The starting design was a 64-residue helical minibinder that lay against a SUKH-4 immunity protein from Actinomycetes, mainly through its first helix and the following loop.

Target: MCALFDPPEPRRVSPGEYPVWDQALALLNRDLAVTLPQLEPLRLLALPSYAVDDPEDEPENVYVAMTNGEWHGNYLDPNSQDSLASALASVADAAQETVMELLWQAWPLCPEHGLGMHPREDAEEQLSWWCAGERLRRDSAHIHAAVGALEALG

Starting binder: PPPPLFSPEERDEYRRRLLYMNAEGFNVSGIAKKSEEDLDRAFAILAEHGDDEEAAEALLAAFQ

Folding the sequences together gives this model.
């Protein structure tokens, strides 16, 4: 029996439904626009949560996706909505995974080393793009720029 | 005919390892965009070297 259950369509999240995630995503989209200008901005997509047994569980899971609706990785931690800092950490990880996995390329790249960078909190709990430095040349790790503050490469 | 060296799932995992090795400071990200033939060689090296530094050294030597 080829039971043709139509899977639920991903729901396109409207602006303002998750305002803290929207703010975080805007910073990632700023960096995306200057580093990969041929891509359209990332968006939020939602799918129903089938494990809504805990009263604190969200009825849907929200993902960071390409404009065409494709994504990779887990849904955003609902608790990350509590602050812009936690939202930015969660959205940055999801955005990076979606971009890297769907394009099979490191993003964003450190312009000095050509290495993929990590979002990491600095000493003031600000999220920055961290470059590990070229390990085989023993270059030091360094912070390149704040998330949302990348510059076009030329 | 001989079976492929790596399943599609294994190939994805090795490509992913290359991407994350780049984030660890091993400049091997350009290998992830190589042809299927070059990727098979890279994946064989990854399979032989569980340690990322050893793998990176072997990859850079093979693809210089």
């Amino acid at each position: 029996m080829c039971a043709l259950f139509d899977p639920p369509e991903p729901r396109r999240v409207s602006p303002g439904e998750y305002p803290v995630w929207d703010q975080a995503l805007a910073l990632l989209n700023r960096d995306l626009a200057v580093t990969l200008p041929q891509l359209e901005p990332l968006r939020l997509l939602a799918l129903p949560s089938y494990a809504v047994d805990d009263p604190e569980d969200e009825p849907e899971n929200v993902y960071v996706a390409m404009t065409n609706g494709e994504w990779h990785g887990n849904y955003l931690d609902p608790n990350s909505q509590d602050s812009l800092a936690s939202a930015l950490a969660s959205v940055a990880d999801a955005a990076q995974e979606t971009v890297m996995e769907l394009l099979w390329q490191a993003w964003p790249l450190c312009p000095e080393h050509g290495l993929g960078m990590h979002p990491r909190e600095d000493a003031e709990e600000q999220l920055s793009w961290w470059c590990a430095g070229e390990r085989l040349r023993r270059d030091s790790a360094h912070i390149h720029a704040a998330v949302g503050a990348l510059e076009a490469l030329g | 005919p001989p079976p492929p060296l790596f399943s599609p799932e294994e190939r994805d995992e090795y490509r992913r390892r290359l991407l994350y090795m780049n984030a660890e400071g091993f400049n091997v990200s350009g290998i992830a965009k190589k042809s299927e033939e070059d990727l098979d060689r890279a994946f064989a090296i990854l399979a032989e070297h569980g340690d990322d530094e050893e793998a990176a050294e072997a990859l850079l030597a093979a693809f210089q």

On helix 1, the binder's D12, R15, R16, L19 and Y20 covered the target's M100, E101, W104 and Q105. Binder residues N22, A23 and N27 met the target's H113 to H118 stretch. The binder's G25 and F26 lay against target R135, and F26 joined E53 and E57 from helix 4 around target L136. All structures and changes in binding described here were computed, not measured.

For the first substitution, A23V, binding was expected to be stronger than the starting design's. Alanine had touched the target's H118 and made a backbone hydrogen bond to it. Valine lost that bond but reached M100 and G116 as well as H118, so its two extra methyl groups probably filled spare room. V23 was carried forward.

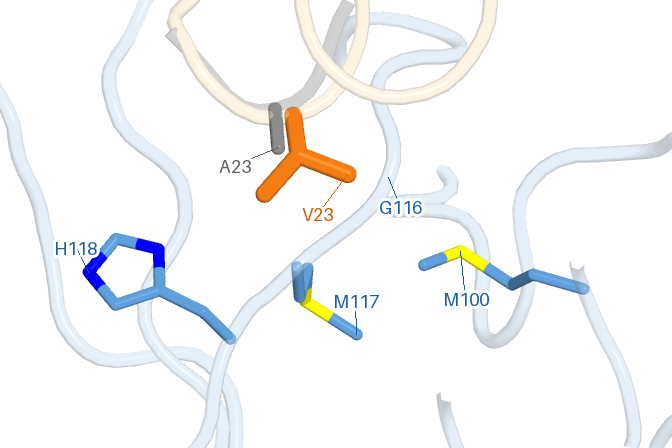
A23V is shown with the old side chain in gray, the new one in orange, and target M100, G116, M117 and H118 in blue. Throughout, dashed lines are the polar contacts of just the one model drawn; only those that persist from model to model count as bonds in the text.

In round 2, F26R yielded a binder predicted to grip far less firmly than the best design so far. The ring had rested against the target's R135 and L136, and the variant could not be placed reliably. A positive charge plausibly made a poor neighbor for an arginine and a leucine. F26 stayed.

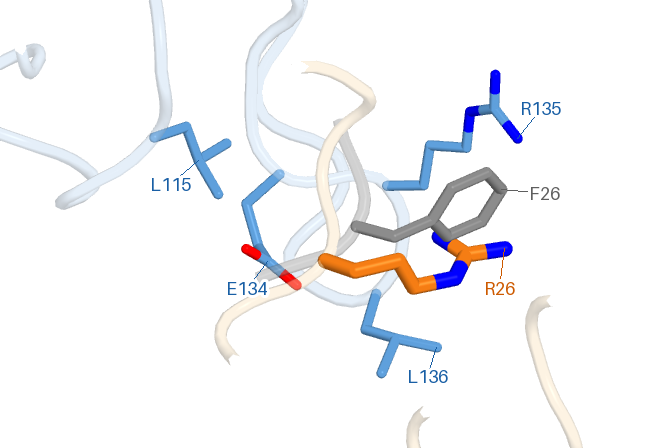
F26R is shown beside target L115, E134, R135 and L136.

With R16M, the binder was predicted to track the best design so far closely. Arginine had formed a salt bridge with the target's E101, while methionine lay against E101 and W104. Nonpolar contact may have made up for the missing charge pair. R16 was retained.

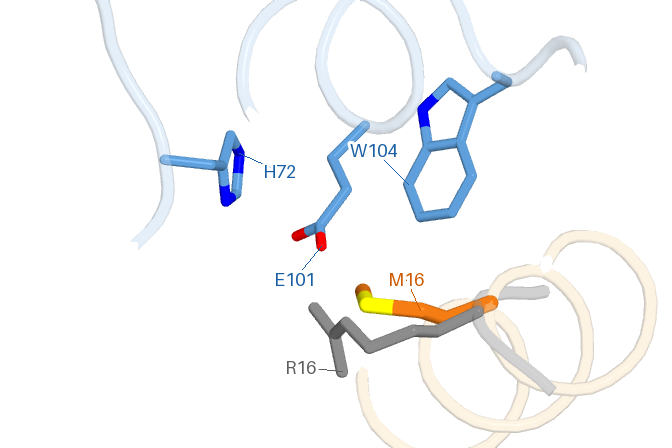
R16M is shown with target H72, E101 and W104.

The modelled affinity conferred by A32L exceeded that of the best design so far. Old and new side chains at this helix 2 position only grazed the target's W104, so direct contact did not explain the gain. The binder's L19 picked up a contact with target E101, perhaps because leucine subtly changed how helix 1 settled. L32 was kept alongside V23.

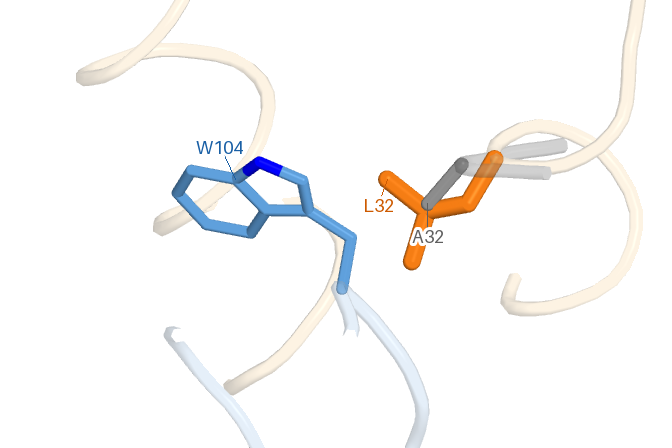
A32L is shown near target W104.

In round 5, predicted engagement by the R16Q variant waned sharply. Arginine had been touching the target's W104 as well as pairing with E101, and glutamine left no dependable bound arrangement. Since methionine had been tolerated, lost charge alone was an unlikely cause. Glutamine may have failed by offering neither the charge nor a comparably greasy surface. It was dropped.

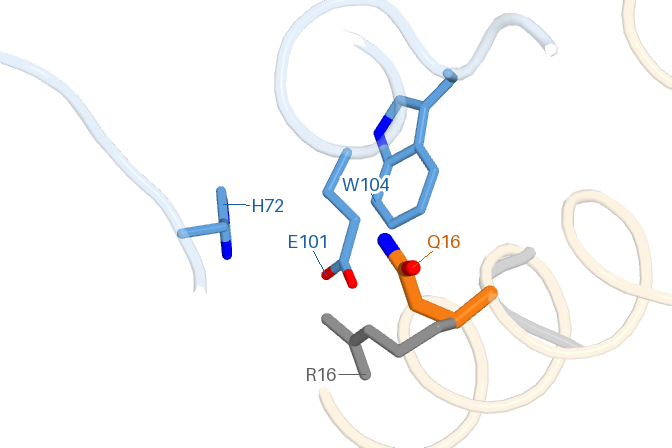
R16Q is laid onto the earlier design's pose, with target H72, E101 and W104.

Computed affinity after N22S, N27V and E57R together was greatly reduced. Both asparagines had touched the target's L115, N22 had hydrogen-bonded to the backbone of target G116, and E57 had leaned on target L136. The variant had no trustworthy placement, and this round could not apportion the blame. The set was discarded.

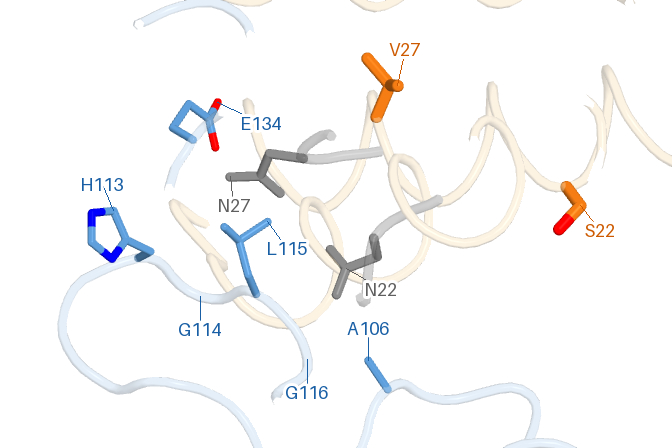
N22S and N27V are overlaid on the earlier pose, near target H113, L115, G116 and E134.

For E57R alone, binding was expected to be far weaker than that of the best design so far. Glutamate's only target contact had been L136, and the arginine variant found no clear docking position. That contact did little to explain so large a drop. The variant was set aside.

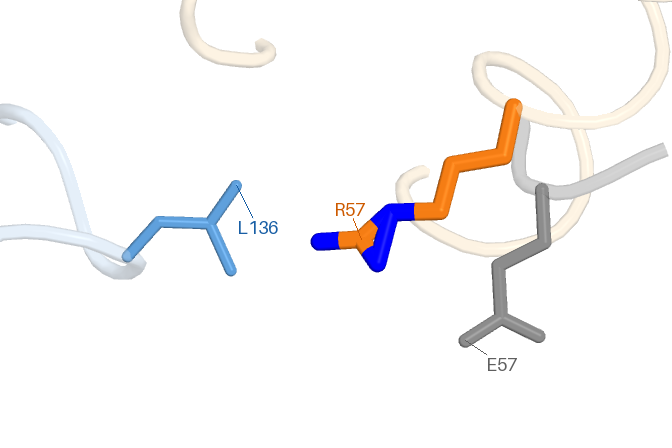
E57R is shown next to target L136.

In round 8, E24Q gave a binder predicted to hold on about as firmly as the best design so far. Both residues made a backbone hydrogen bond to the target's R135, an interaction that would not need the side chain's charge. E24 remained.

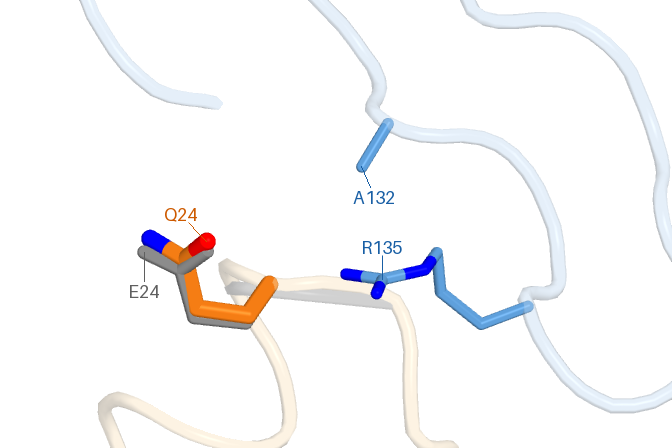
E24Q is shown with target A132 and R135.

With Y20R, N22Y and F26L included, the binder was predicted to underperform the best design so far by a wide margin. Y20 had touched target M100 and hydrogen-bonded to E101, N22 had met target L115 and G116, and F26 had covered target R135 and L136. With all of these patches altered at once, no convincing complex emerged and no single culprit could be named. None was adopted.

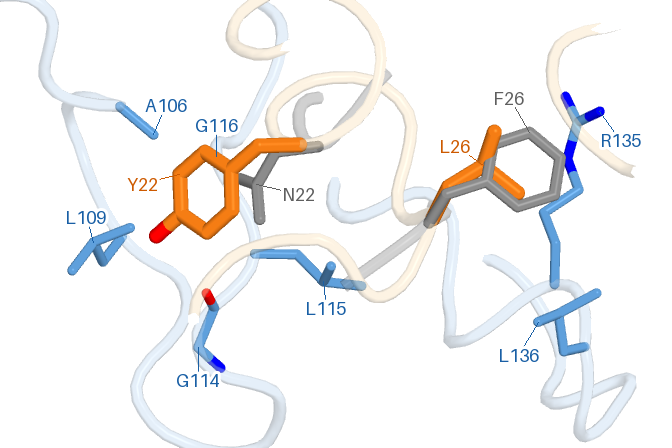
N22Y and F26L are laid onto the earlier pose, among target residues including L115, G116, R135 and L136.

The predicted affinity conferred by L60F roughly equalled that of the best design so far. Leucine had just brushed the target's L136, and phenylalanine made fuller contact with no evident benefit. L60 was left in place.

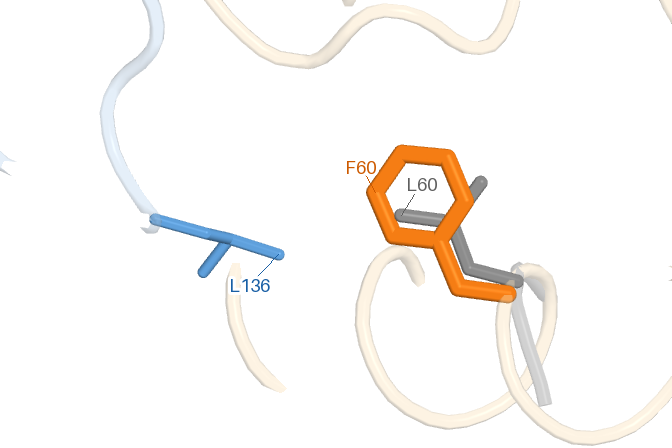
L60F is shown beside target L136.

In round 11, modelled engagement by the variant carrying Y20R, V23F and L32A waned. Arginine kept none of tyrosine's hold on target M100 and E101. F23 spread across target A106, G116, M117 and H118, with a backbone hydrogen bond to H118, but gave up M100, while the binder's N22 gained a bond to the backbone of target G114. Position 32 still only skimmed target W104, and the contact between binder L19 and target E101 that had arrived with L32 disappeared. The losses around M100 and E101 may have outweighed the gains, though the three effects could not be separated. The best design so far stood.

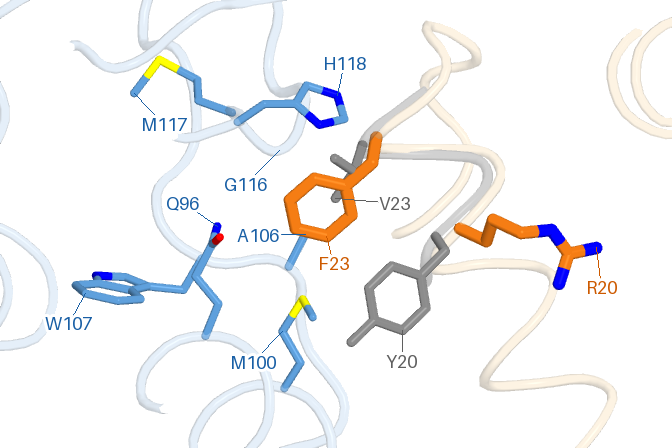
V23F and Y20R are shown with target residues including M100, A106, G116, M117 and H118.

Predicted affinity after A56F fell steeply. Alanine had scarcely reached the target's L136. Phenylalanine pressed against it, but binder E57 lost L136, and binder D12 and R16 both lost target W104. The bulky ring may have propped the binder away from its other contacts, and A56 stayed.

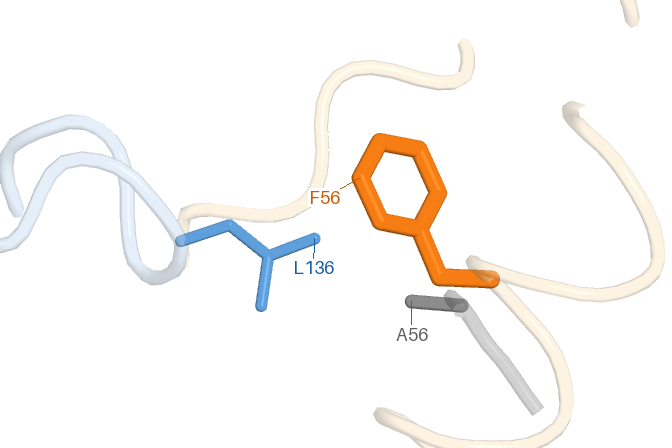
A56F is shown near target L136.

For round 13's combination of N22S, K33N and E57R, binding was expected to be stronger than that of the best design so far. Serine kept the hydrogen bond to the backbone of target G116 while giving up L115. Neither residue at position 33 had a lasting target contact at this stage, and R57 lay against target L136 as glutamate had. These contacts did not explain the gain, especially as E57R had done so poorly alone. Its effect apparently depended on the accompanying substitutions, and all three were carried forward together.

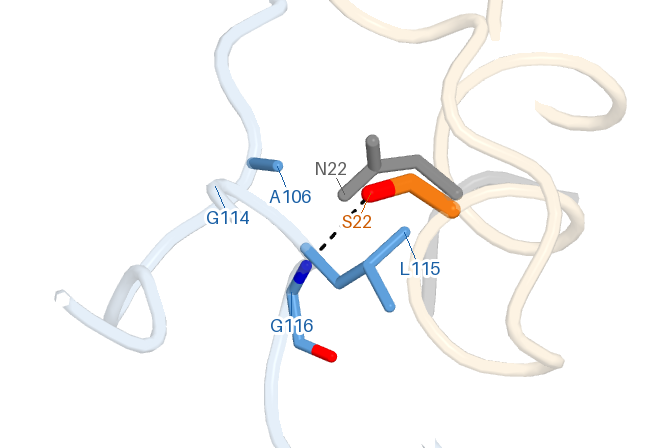
N22S is shown with target A106, G114, L115 and G116.

S22F produced a binder predicted to grip much less firmly than the best design so far. Where serine had simply bonded to the backbone of target G116, phenylalanine made a main-chain bond there and touched A106, L109, G114 and L115. Binder V23 gained target M117, but binder L19 lost target E101. Accommodating the ring may have disturbed the seating of helix 1, so that more contact did not mean a better fit. S22 was kept.

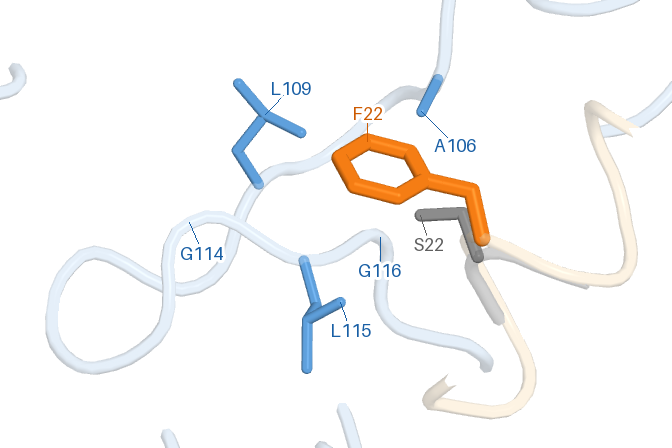
S22F is shown among target A106, L109, G114, L115 and G116.

With E24D, the binder was expected to fall far short of the best design so far. Glutamate had made only glancing contact with target A132 and R135, and aspartate made none consistently. The binder shifted, bringing its Y20 against target E101 and its F26 against target A132 and E134, while its D12, R16 and L19 lost packing with target W104, E101 and Q105, respectively. Since glutamine had been tolerated, aspartate's shorter side chain or weaker preference for helices was a plausible cause. E24 stayed.

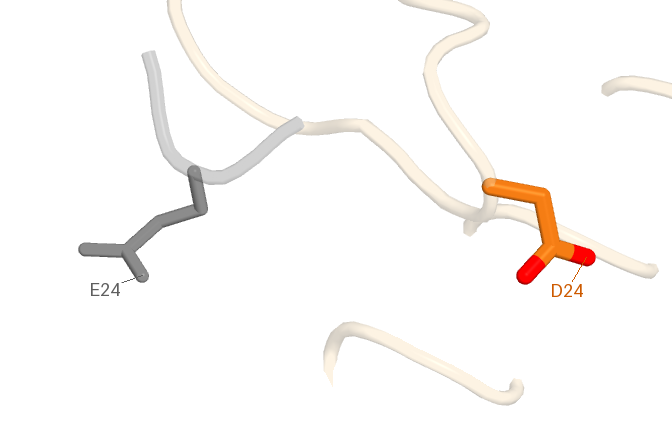
E24D is shown with the old binder laid onto the new pose.

The computed affinity conferred by L19Q trailed far behind that of the best design so far. Leucine had nestled among the target's M100, E101, W104 and Q105. Glutamine hydrogen-bonded to the backbones of M100 and Q105 but packed only against M100, and the binder's Y20 lost both its M100 contact and its bond to E101. The new polar bonds apparently could not replace a nonpolar anchor, and L19 was retained.

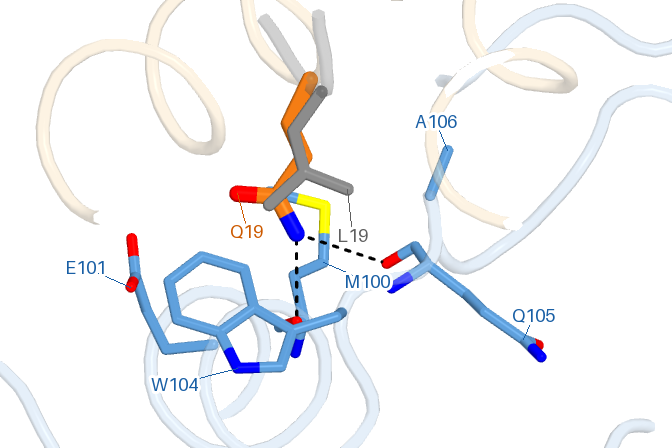
L19Q is shown with target M100, E101, W104, Q105 and A106.

Predicted engagement by the variant with R16V, L19M and E53K weakened greatly. Valine still touched target E101 and W104 but could not form the salt bridge, methionine kept leucine's partners, and lysine only brushed target L136, where glutamate had rested. The lost charge pair and looser contact may have contributed, but none of these substitutions was tried alone. The set was rejected.

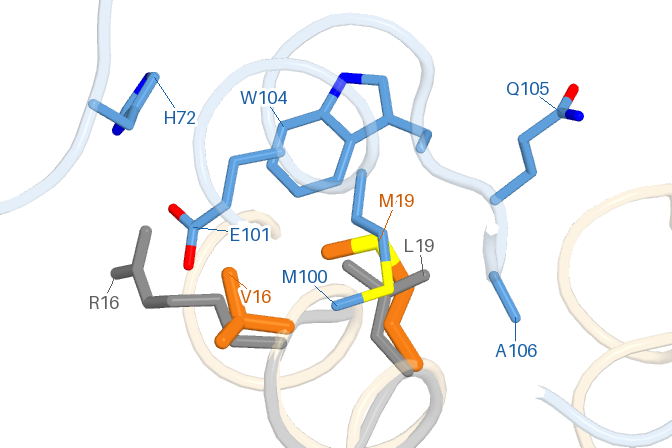
L19M and R16V are shown with target residues including M100, E101, W104 and Q105.

The overall best was the round 13 design, which carried N22S, A23V, A32L, K33N and E57R. It was predicted to bind far better than the start, with a confidently modelled interface.

Final binder: PPPPLFSPEERDEYRRRLLYMSVEGFNVSGILNKSEEDLDRAFAILAEHGDDEEAARALLAAFQ

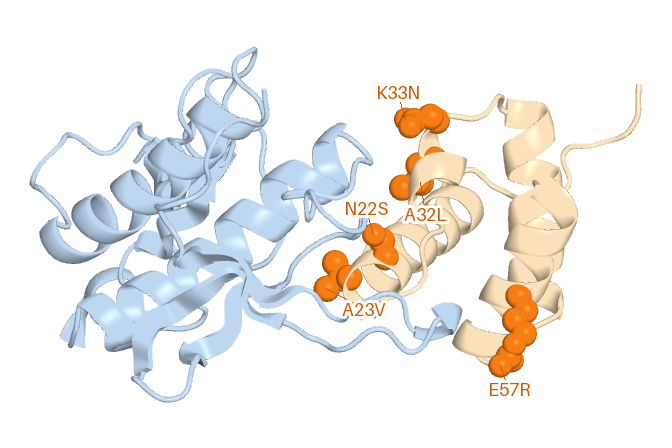
The whole final complex is shown with the target in pale blue, the binder in pale orange, and side chains that differ from the start as orange spheres.

Against this target, the predictions favored a binder helix anchored on the target's M100, E101, W104 and Q105. That meant leucine at 19, tyrosine at 20 (never varied alone), and a long side chain at 16, either arginine for the salt bridge or methionine for nonpolar contact. Along the target's G116 to H118, they favored a compact hydrophobe at 23 and a small hydrogen-bonding residue at 22. At the target's R135 and L136, the best design kept G25's backbone bond and F26's ring, supported by positions 53 and 57. Leucine at 32 helped from the periphery, whereas R57 appeared in an improved design only with S22 and N33.

The predictions disfavored glutamine at 16 or 19, arginine at 26, aspartate at 24, and phenylalanine at 22 or 56. Extra contact from a larger side chain was a poor trade whenever helix 1 lost part of its hold around the target's E101 and W104.